A phenylalanine, set in a helix between an arginine and a tyrosine, marked the site approached by a nanobody on a DUF424 family protein from the DPANN group. All structures and binding effects described here were computed, and none was measured.

The target, possibly one domain of the protein: MVAVADKELIGKKFKFRNTDFFVNPRFYKGRSASEKEIIVLLKSAVSMNLVGAKSVACGKSSGAISDENILMISKKVPHAQAIVMQI

The starting nanobody, numbered sequentially along its chain: QVQLVQSGGGLVQAGGSLRLSCAASVRLDSNYGVGWYRQAPGKQRELVADINVFGKIDYADSGKGRFTISRDNAKNTVYLQMNRLKPEDTAVYYCHAEHANYEELGAWGQGTQVTVSS

Modelled complex:
């Protein structure tokens, strides 16, 4: 499981479907990484949870995320999840 | 809504061992972290051990080297093995499941009393 969020979103809550969507620091904290490093990490991941435009774009670049996997939490904040079969 | 049902616990003499169990009502997917907390009378609830969504295990210093958290995904159950118990380990122990994105999908177990006699 790899959890990636855009740095500015960590710890924030967004109103979504009568509840709060939370970018929980316990799950996304402590990683500052380049786009290239993130894409490499995601190519070997078994599963992923991505929050934010930059993070989801990395998921698309890795080949694991398509438009069907993307849920817009707000107008500017996507959330994407995938489970990847590994050989 | 996840429900967490605890078992184990009770009275044990100092130096003894107990294994706490926490069974979830539904399969917890990869977006859940799980852990054990405890609360002694007049004290704040404190972390004992957790397993995050990455499988990383953290132990509080109070139980480090004596307590072991584990997870059996086939049984959908989390365990806390407590060895070399001390009277200061006396507390109500709670299991906790936390969702990465939705706090309302988390849950606390009902609590189990652990009493360590000297």
């Amino acid at each position: 499981m790899v959890a990636v969020a855009d740095k500015e979103l960590i710890g924030k809550k967004f109103k979504f479907r009568n509840t709060d969507f939370f970018v929980n620091p316990r799950f996304y904290k402590g990683r500052s990484a380049s786009e290239k490093e993130i894409i490499v990490l995601l190519k070997s991941a078994v599963s992923m949870n991505l929050v934010g435009a930059k993070s989801v774009a990395c998921g698309k670049s890795s080949g694991a995320i398509s438009d069907e996997n993307i849920l817009m939490i707000s107008k500017k904040v996507p959330h994407a999840q995938a489970i990847v079969m590994q050989i | 809504q996840v429900q967490l049902v605890q078992s184990g616990g009770g009275l044990v003499q100092a130096g003894g061992s107990l294994r706490l169990s926490c069974a979830a009502s539904v399969r917890l997917d990869s977006n859940y972290g799980v852990g054990w907390y405890r609360q002694a009378p007049g004290k704040q609830r404190e972390l004992v051990a957790d397993i995050n969504v990455f499988g990383k295990i953290d132990y509080a210093d109070s139980g480090k080297g004596r307590f072991t958290i584990s997870r059996d995904n086939a049984k959908n159950t989390v365990y806390l093995q407590m060895n070399r118990l001390k009277p200061e380990d006396t507390a109500v122990y709670y299991c906790h499941a936390e969702h990465a994105n939705y706090e309302e999908l988390g849950a606390w177990g009902q609590g189990t009393q652990v009493t360590v006699s000297s």

The phenylalanine was the target's Phe27. The binder's Val53, Glu98 and Ala100 lay against it, while Asp50 and Glu98 formed salt bridges with the target's Arg26. CDR3 continued along a target strand running through Phe21 and Phe22. Each trial mutated the best design so far, the template.

The first trial combined S30G, D50Y and A100R, and predicted affinity fell. The model could not place the variant reliably. Tyrosine removed a CDR2 charge that had paired with the target's Arg26, and arginine brought a long, positive side chain near that same helix. Either could have cost more than losing the serine beside the target's Met1.

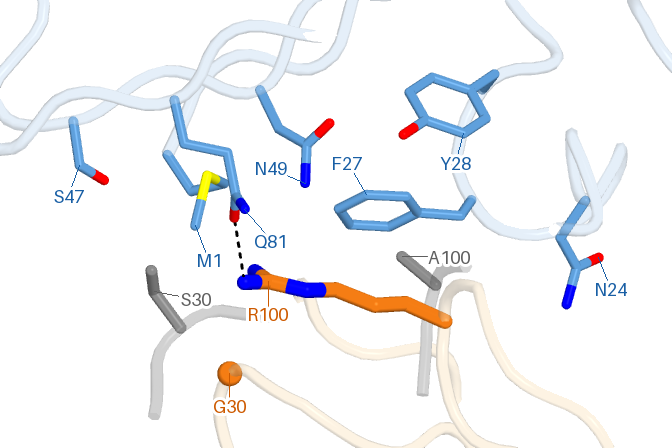
A100R and S30G near the target's Met1, Phe27 and Asn49, with old side chains gray, new ones orange and target residues blue. Only one of the repeated predictions is pictured each time, with dashes for its possible hydrogen bonds; the text counts only contacts that most of the models share.

With S30F, G33L and D58E, the nanobody was predicted to bind far better. In CDR1, Phe30 reached beyond the target's Met1 to Ser47, Gln81 and Ile83, and Leu33 rested on the target's Phe27, which glycine had only grazed. Glu58 made no lasting contact. The binder's Tyr37 gained a hydrogen bond to the target's Arg26, although Val53 left Phe27. Added nonpolar burial probably explained the gain, and this variant became the template.

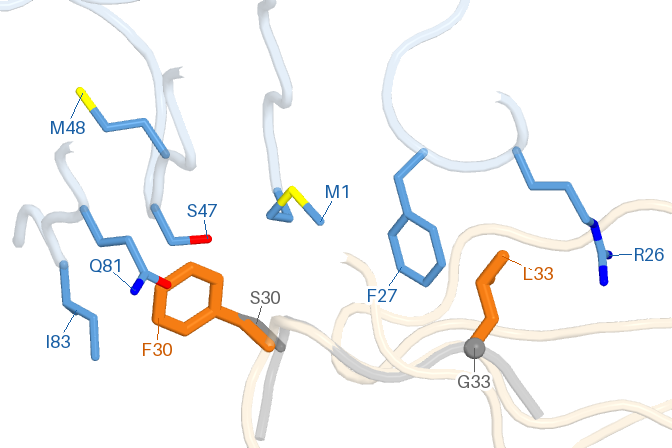
S30F and G33L beside the target's Met1, Phe27, Gln81 and Ile83.

Y32W, N101R and Y102G made binding much less likely, by the model, and no dependable pose emerged. In the template, CDR3's Asn101 lay on the target's Phe21, paired backbones with Phe22, and hydrogen-bonded to Tyr28 and Asn49. Arginine was probably too long for that arrangement, while glycine removed the ring covering the target's Thr19 and Phe21.

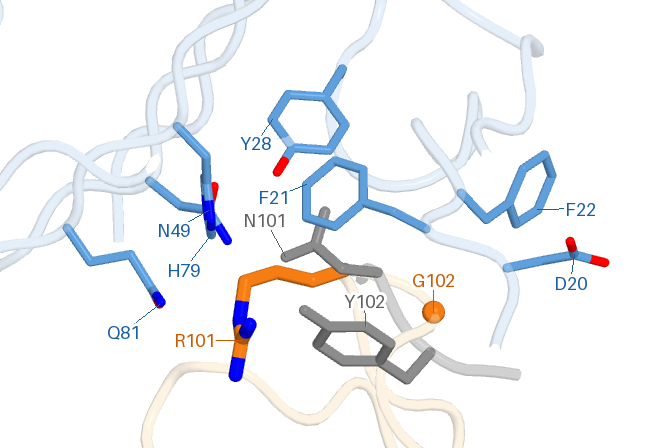
N101R and Y102G, laid onto the template's pose, near the target's Phe21, Phe22 and Tyr28.

The next trial, N31Y, A100Q and N101V, was far inferior by the score. Its placement was uncertain. The binder's Asn31 had hydrogen-bonded to the target's Asn49 and Gln81, so this variant removed both asparagines that met Asn49. An amide can donate and accept hydrogen bonds, whereas valine's side chain can do neither.

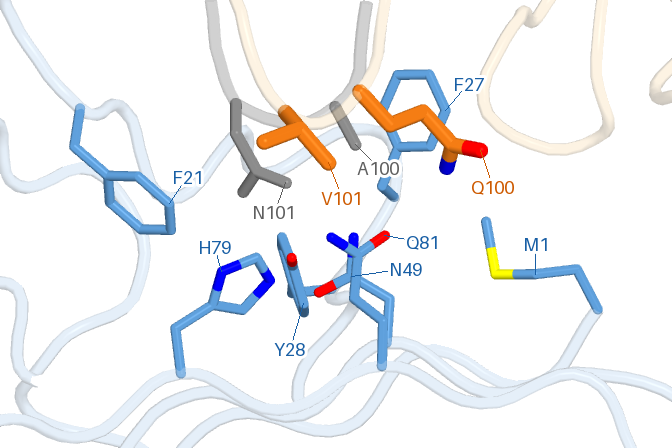
N101V and A100Q, laid onto the template's pose, near the target's Phe27, Tyr28 and Asn49.

For N52L, A100M and N101Y, predicted affinity dropped steeply, with no trustworthy complex. Asn52 in CDR2 had only brushed the target's Met1, so the CDR3 mutations were the likelier cause. They enlarged adjacent residues that had fitted closely against the target's Phe27 and Phe21.

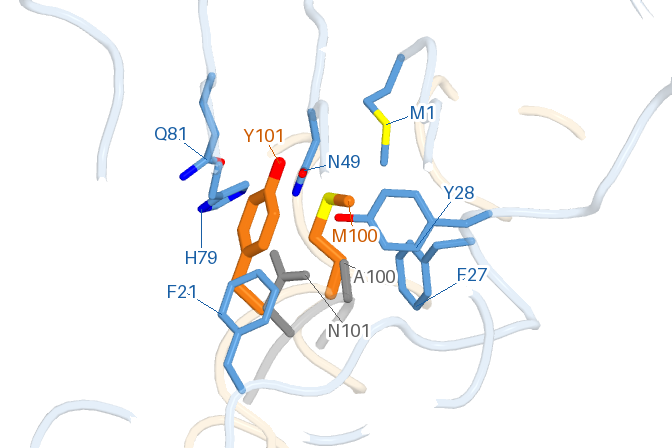
N101Y and A100M, laid onto the template's pose, among the target's Phe21, Phe27 and Tyr28.

A variant carrying F30I, F54R and N101L was predicted to bind much worse and could not be docked convincingly. Leucine roughly matches asparagine in shape but lacks its polar groups, which suggested that shape alone was insufficient at position 101. However, the binder also lost Phe30 and Phe54, both of which had touched the target's Ser47.

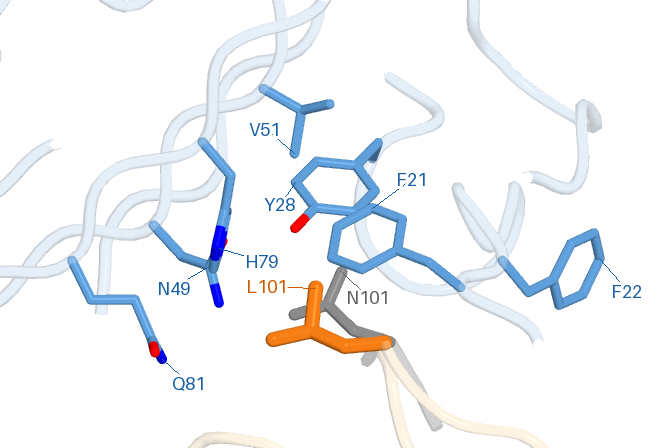
N101L amid the target's Phe21, Phe22, Tyr28 and Asn49.

F30L, L33E and N52D left the nanobody far less likely to bind, by the model. No pose was well supported. Glutamate put a charge where Leu33 had covered the target's Phe27, and aspartate added another in CDR2. Shedding water from a carboxylate to meet an aromatic face is costly, which may have mattered more than shrinking residue 30.

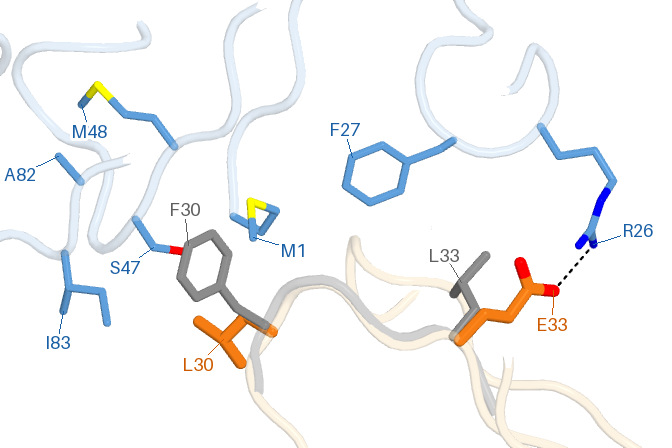
F30L and L33E near the target's Met1, Arg26 and Phe27.

Predicted affinity fell sharply with L33D, E98N and Y102F, and the binding geometry was unresolved. An acid again replaced the leucine on the target's Phe27. The binder's Glu98 had hydrogen-bonded to the target's Asn24 and paired with Arg26, and neutral asparagine could not supply that salt bridge. The effect of removing Tyr102's hydroxyl could not be separated from these changes.

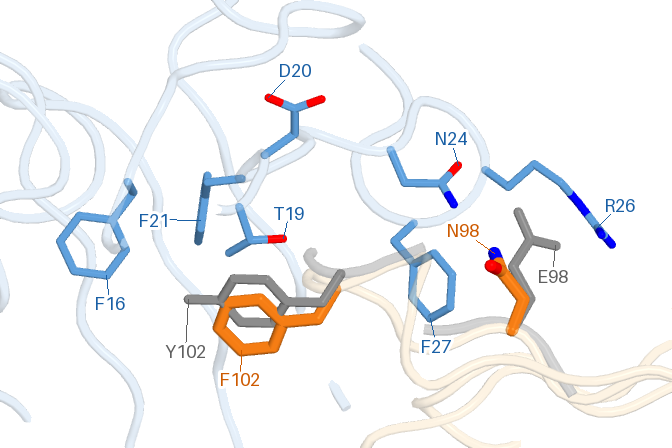
Y102F and E98N, laid onto the template's pose, near the target's Thr19, Phe21 and Arg26.

The combination of L33I, E58Y and Y102I was inferior by the score. Ile33 still met the target's Phe27, and Tyr58, like the glutamate before it, made no persistent contact. Ile102, however, only skimmed the target's Thr19 and Asp20, where tyrosine had lain on Thr19 and Phe21. Losing that broad ring was the most plausible explanation.

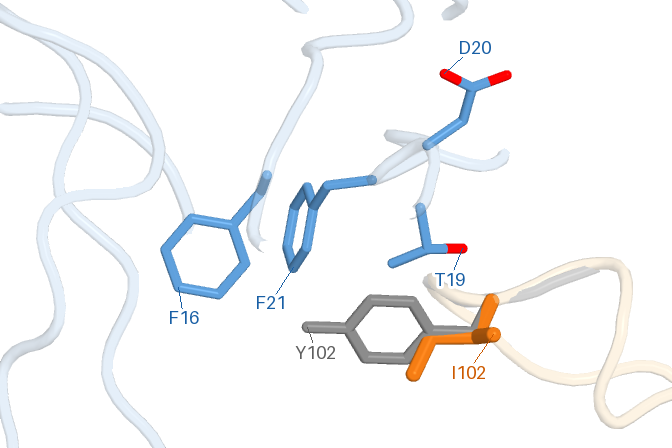
Y102I beside the target's Thr19, Asp20 and Phe21.

With F30G, L33I and N52I, predicted affinity rose. Ile33 lay against both Arg26 and Phe27 of the target, Ile52 lightly touched the same pair, and the binder's Val53 returned to Phe27. Gly30 gave up the phenylalanine's extensive packing, Phe54 left the target's Val46 and Ser47, and Tyr37 lost its hydrogen bond. A closer fit around the helix apparently outweighed these losses, though no single mutation could be credited. This variant became the template.

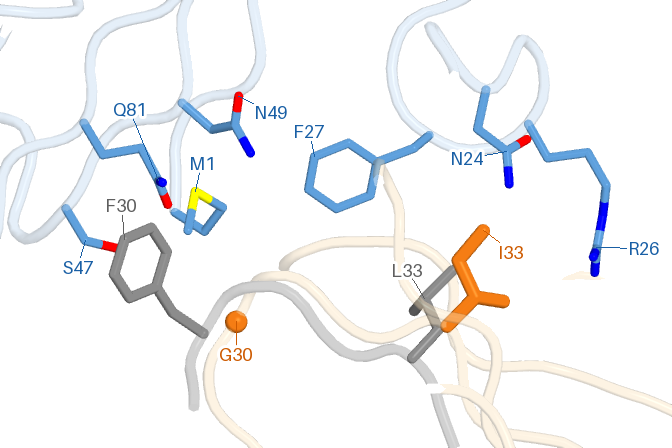
F30G and L33I near the target's Met1, Arg26 and Phe27.

I33W, F54D and Y102F gave a design predicted to bind far worse, without a credible pose. Tryptophan may have been too bulky for the place isoleucine occupied on the target's helix. Aspartate also introduced a charge near the target's nonpolar Met1, so the missing hydroxyl at binder position 102 again could not be judged alone.

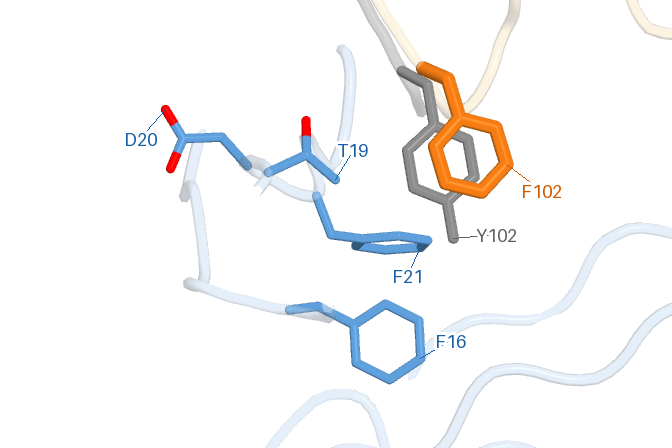
Y102F, laid onto the template's pose, near the target's Phe16, Thr19 and Phe21.

V53T, K56M and A100V left predicted affinity about the same, and the template was kept. Thr53 and Val100 both stayed on the target's Phe27. The binder lost Lys56's hydrogen bond to the backbone of the target's Lys29, and residue 100's backbone bond to Asn24, while its Glu103 gained contact with the target's Phe22. Neither lost bond appeared essential.

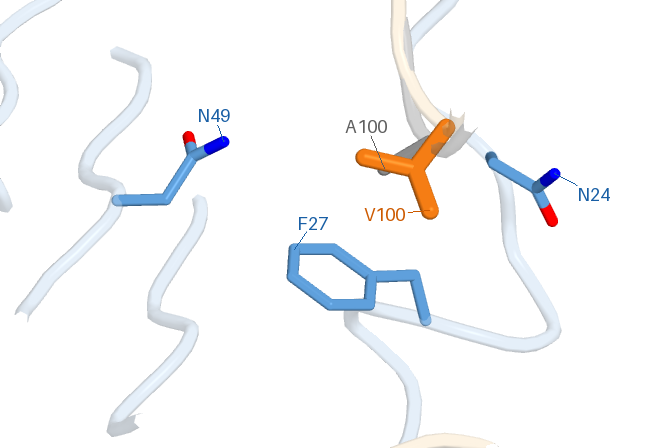
A100V beside the target's Asn24, Phe27 and Asn49.

The trial of N31G, I33T and Y102L proved greatly inferior by the score and yielded no reliable structure. Glycine could not reproduce Asn31's hydrogen bonds to the target's Asn49 and Gln81. Threonine offered less nonpolar surface to the target's helix, and leucine lacked the flat ring that had covered its strand. Any of these could have contributed.

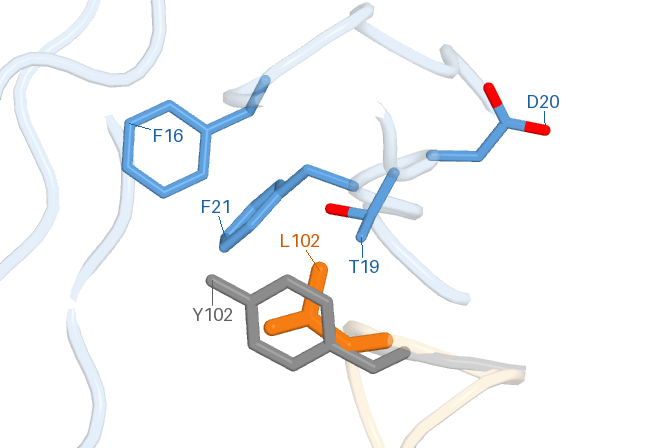
Y102L near the target's Phe16, Thr19 and Phe21.

After V53W, A100S and E103M, binding was less likely, by the model. Ser100 kept alanine's contacts and added a hydrogen bond to the target's Asn49. But Trp53 lost valine's hold on the target's Phe27, and Met103 traded a salt bridge with the target's Lys13 for contact with Phe22. These losses seemingly outweighed the gains, which included the binder's Tyr37 and Ile52 engaging the target's helix.

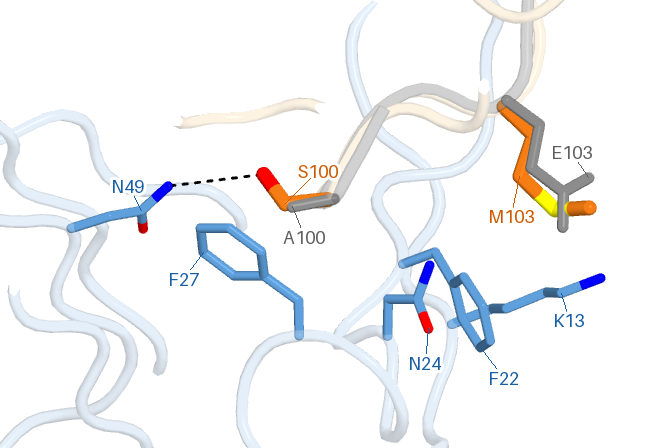
A100S and E103M with the target's Lys13, Phe22, Phe27 and Asn49.

D29S, G30S and A100V were predicted to bind about as well as the template, which stayed in place. Binder residue 29 remained free of steady contacts, and Ser30 settled on the target's Met1. Val100 again kept the target's Phe27 but lost the backbone bond to Asn24. The binder's Ile52 replaced Ile33 on Phe27, perhaps an even exchange.

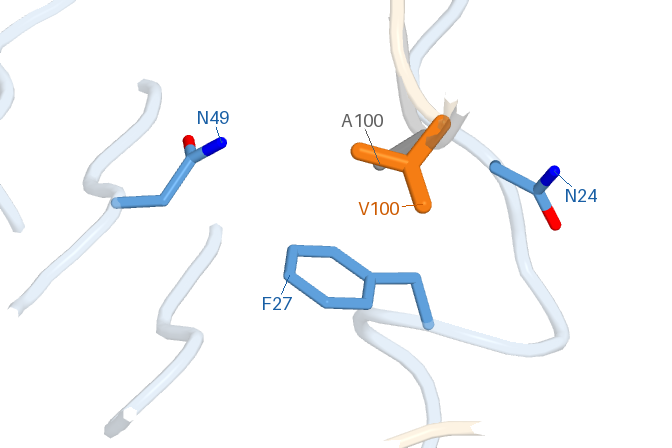
A100V near the target's Asn24, Phe27 and Asn49.

The score hardly distinguished V53T, A100V and G106D from the template, and they were not carried forward. Asp106 in CDR3 found no stable partner. Thr53 and Val100 held on to the target's Phe27 as Ile33 slipped off it, suggesting that small branched residues could share that surface in several ways.

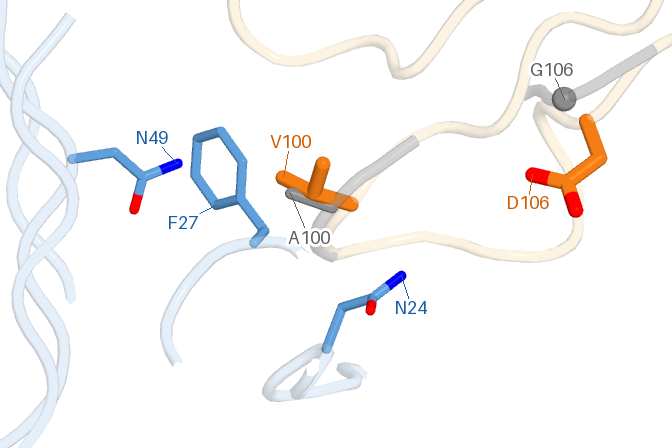
A100V and G106D, with the target's Asn24, Phe27 and Asn49 drawn.

With F54Y, A100V and N101F, predicted affinity fell a long way, and the model found no convincing pose. Val100 had been tolerated before, and Phe54 had only grazed the target's Met1. Suspicion therefore fell on Phe101, whose large ring could not replace asparagine's hydrogen bonds to the target's Tyr28 and Asn49.

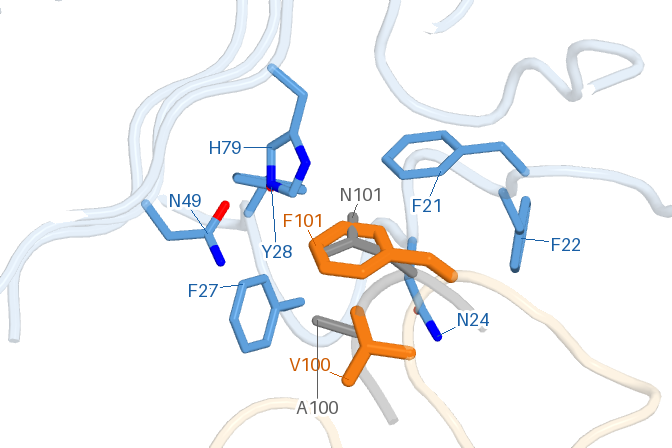
N101F and A100V among the target's Phe21, Phe27, Tyr28 and Asn49.

The best design overall came from the tenth trial and differed from the start by S30G, G33I, N52I and D58E. It was predicted to bind far better than the starting nanobody, with moderate confidence in the modelled interface.

Its sequence: QVQLVQSGGGLVQAGGSLRLSCAASVRLDGNYIVGWYRQAPGKQRELVADIIVFGKIEYADSGKGRFTISRDNAKNTVYLQMNRLKPEDTAVYYCHAEHANYEELGAWGQGTQVTVSS

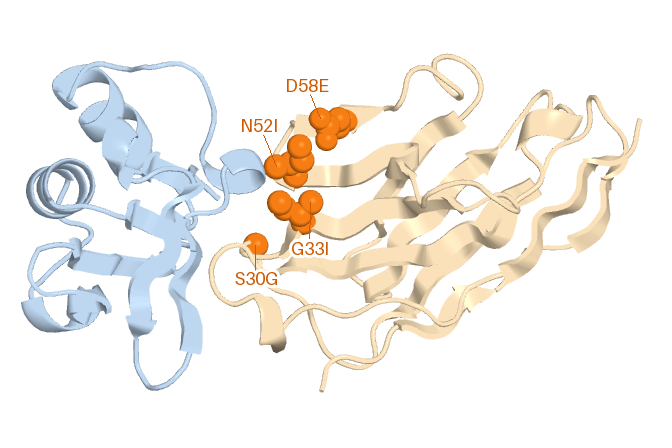
The whole final complex, with the target pale blue, the binder pale orange and side chains differing from the start as orange spheres.

The predictions favored a binder that surrounded the target's Phe27 with compact, mostly nonpolar side chains: isoleucine or leucine at 33, valine or threonine at 53, and alanine or valine at 100. Variants with an acid at 33, tryptophan at 33 or 53, or a long residue at 100 all fared worse. Binder positions 29, 30, 56 and 106 appeared more forgiving.

Along the target's strands, the predictions favored Asn101 for its hydrogen bonds to Phe22, Tyr28 and Asn49, Asn31 for those to Asn49 and Gln81, and Tyr102 to cover Thr19 and Phe21. Every variant that replaced Asn101 was predicted to bind far worse, though each carried other mutations too. The model also favored keeping the binder's Asp50 and Glu98 opposite the target's Arg26, and Glu103 opposite Lys13, and avoiding swaps of these polar partners for uncharged or bulky residues.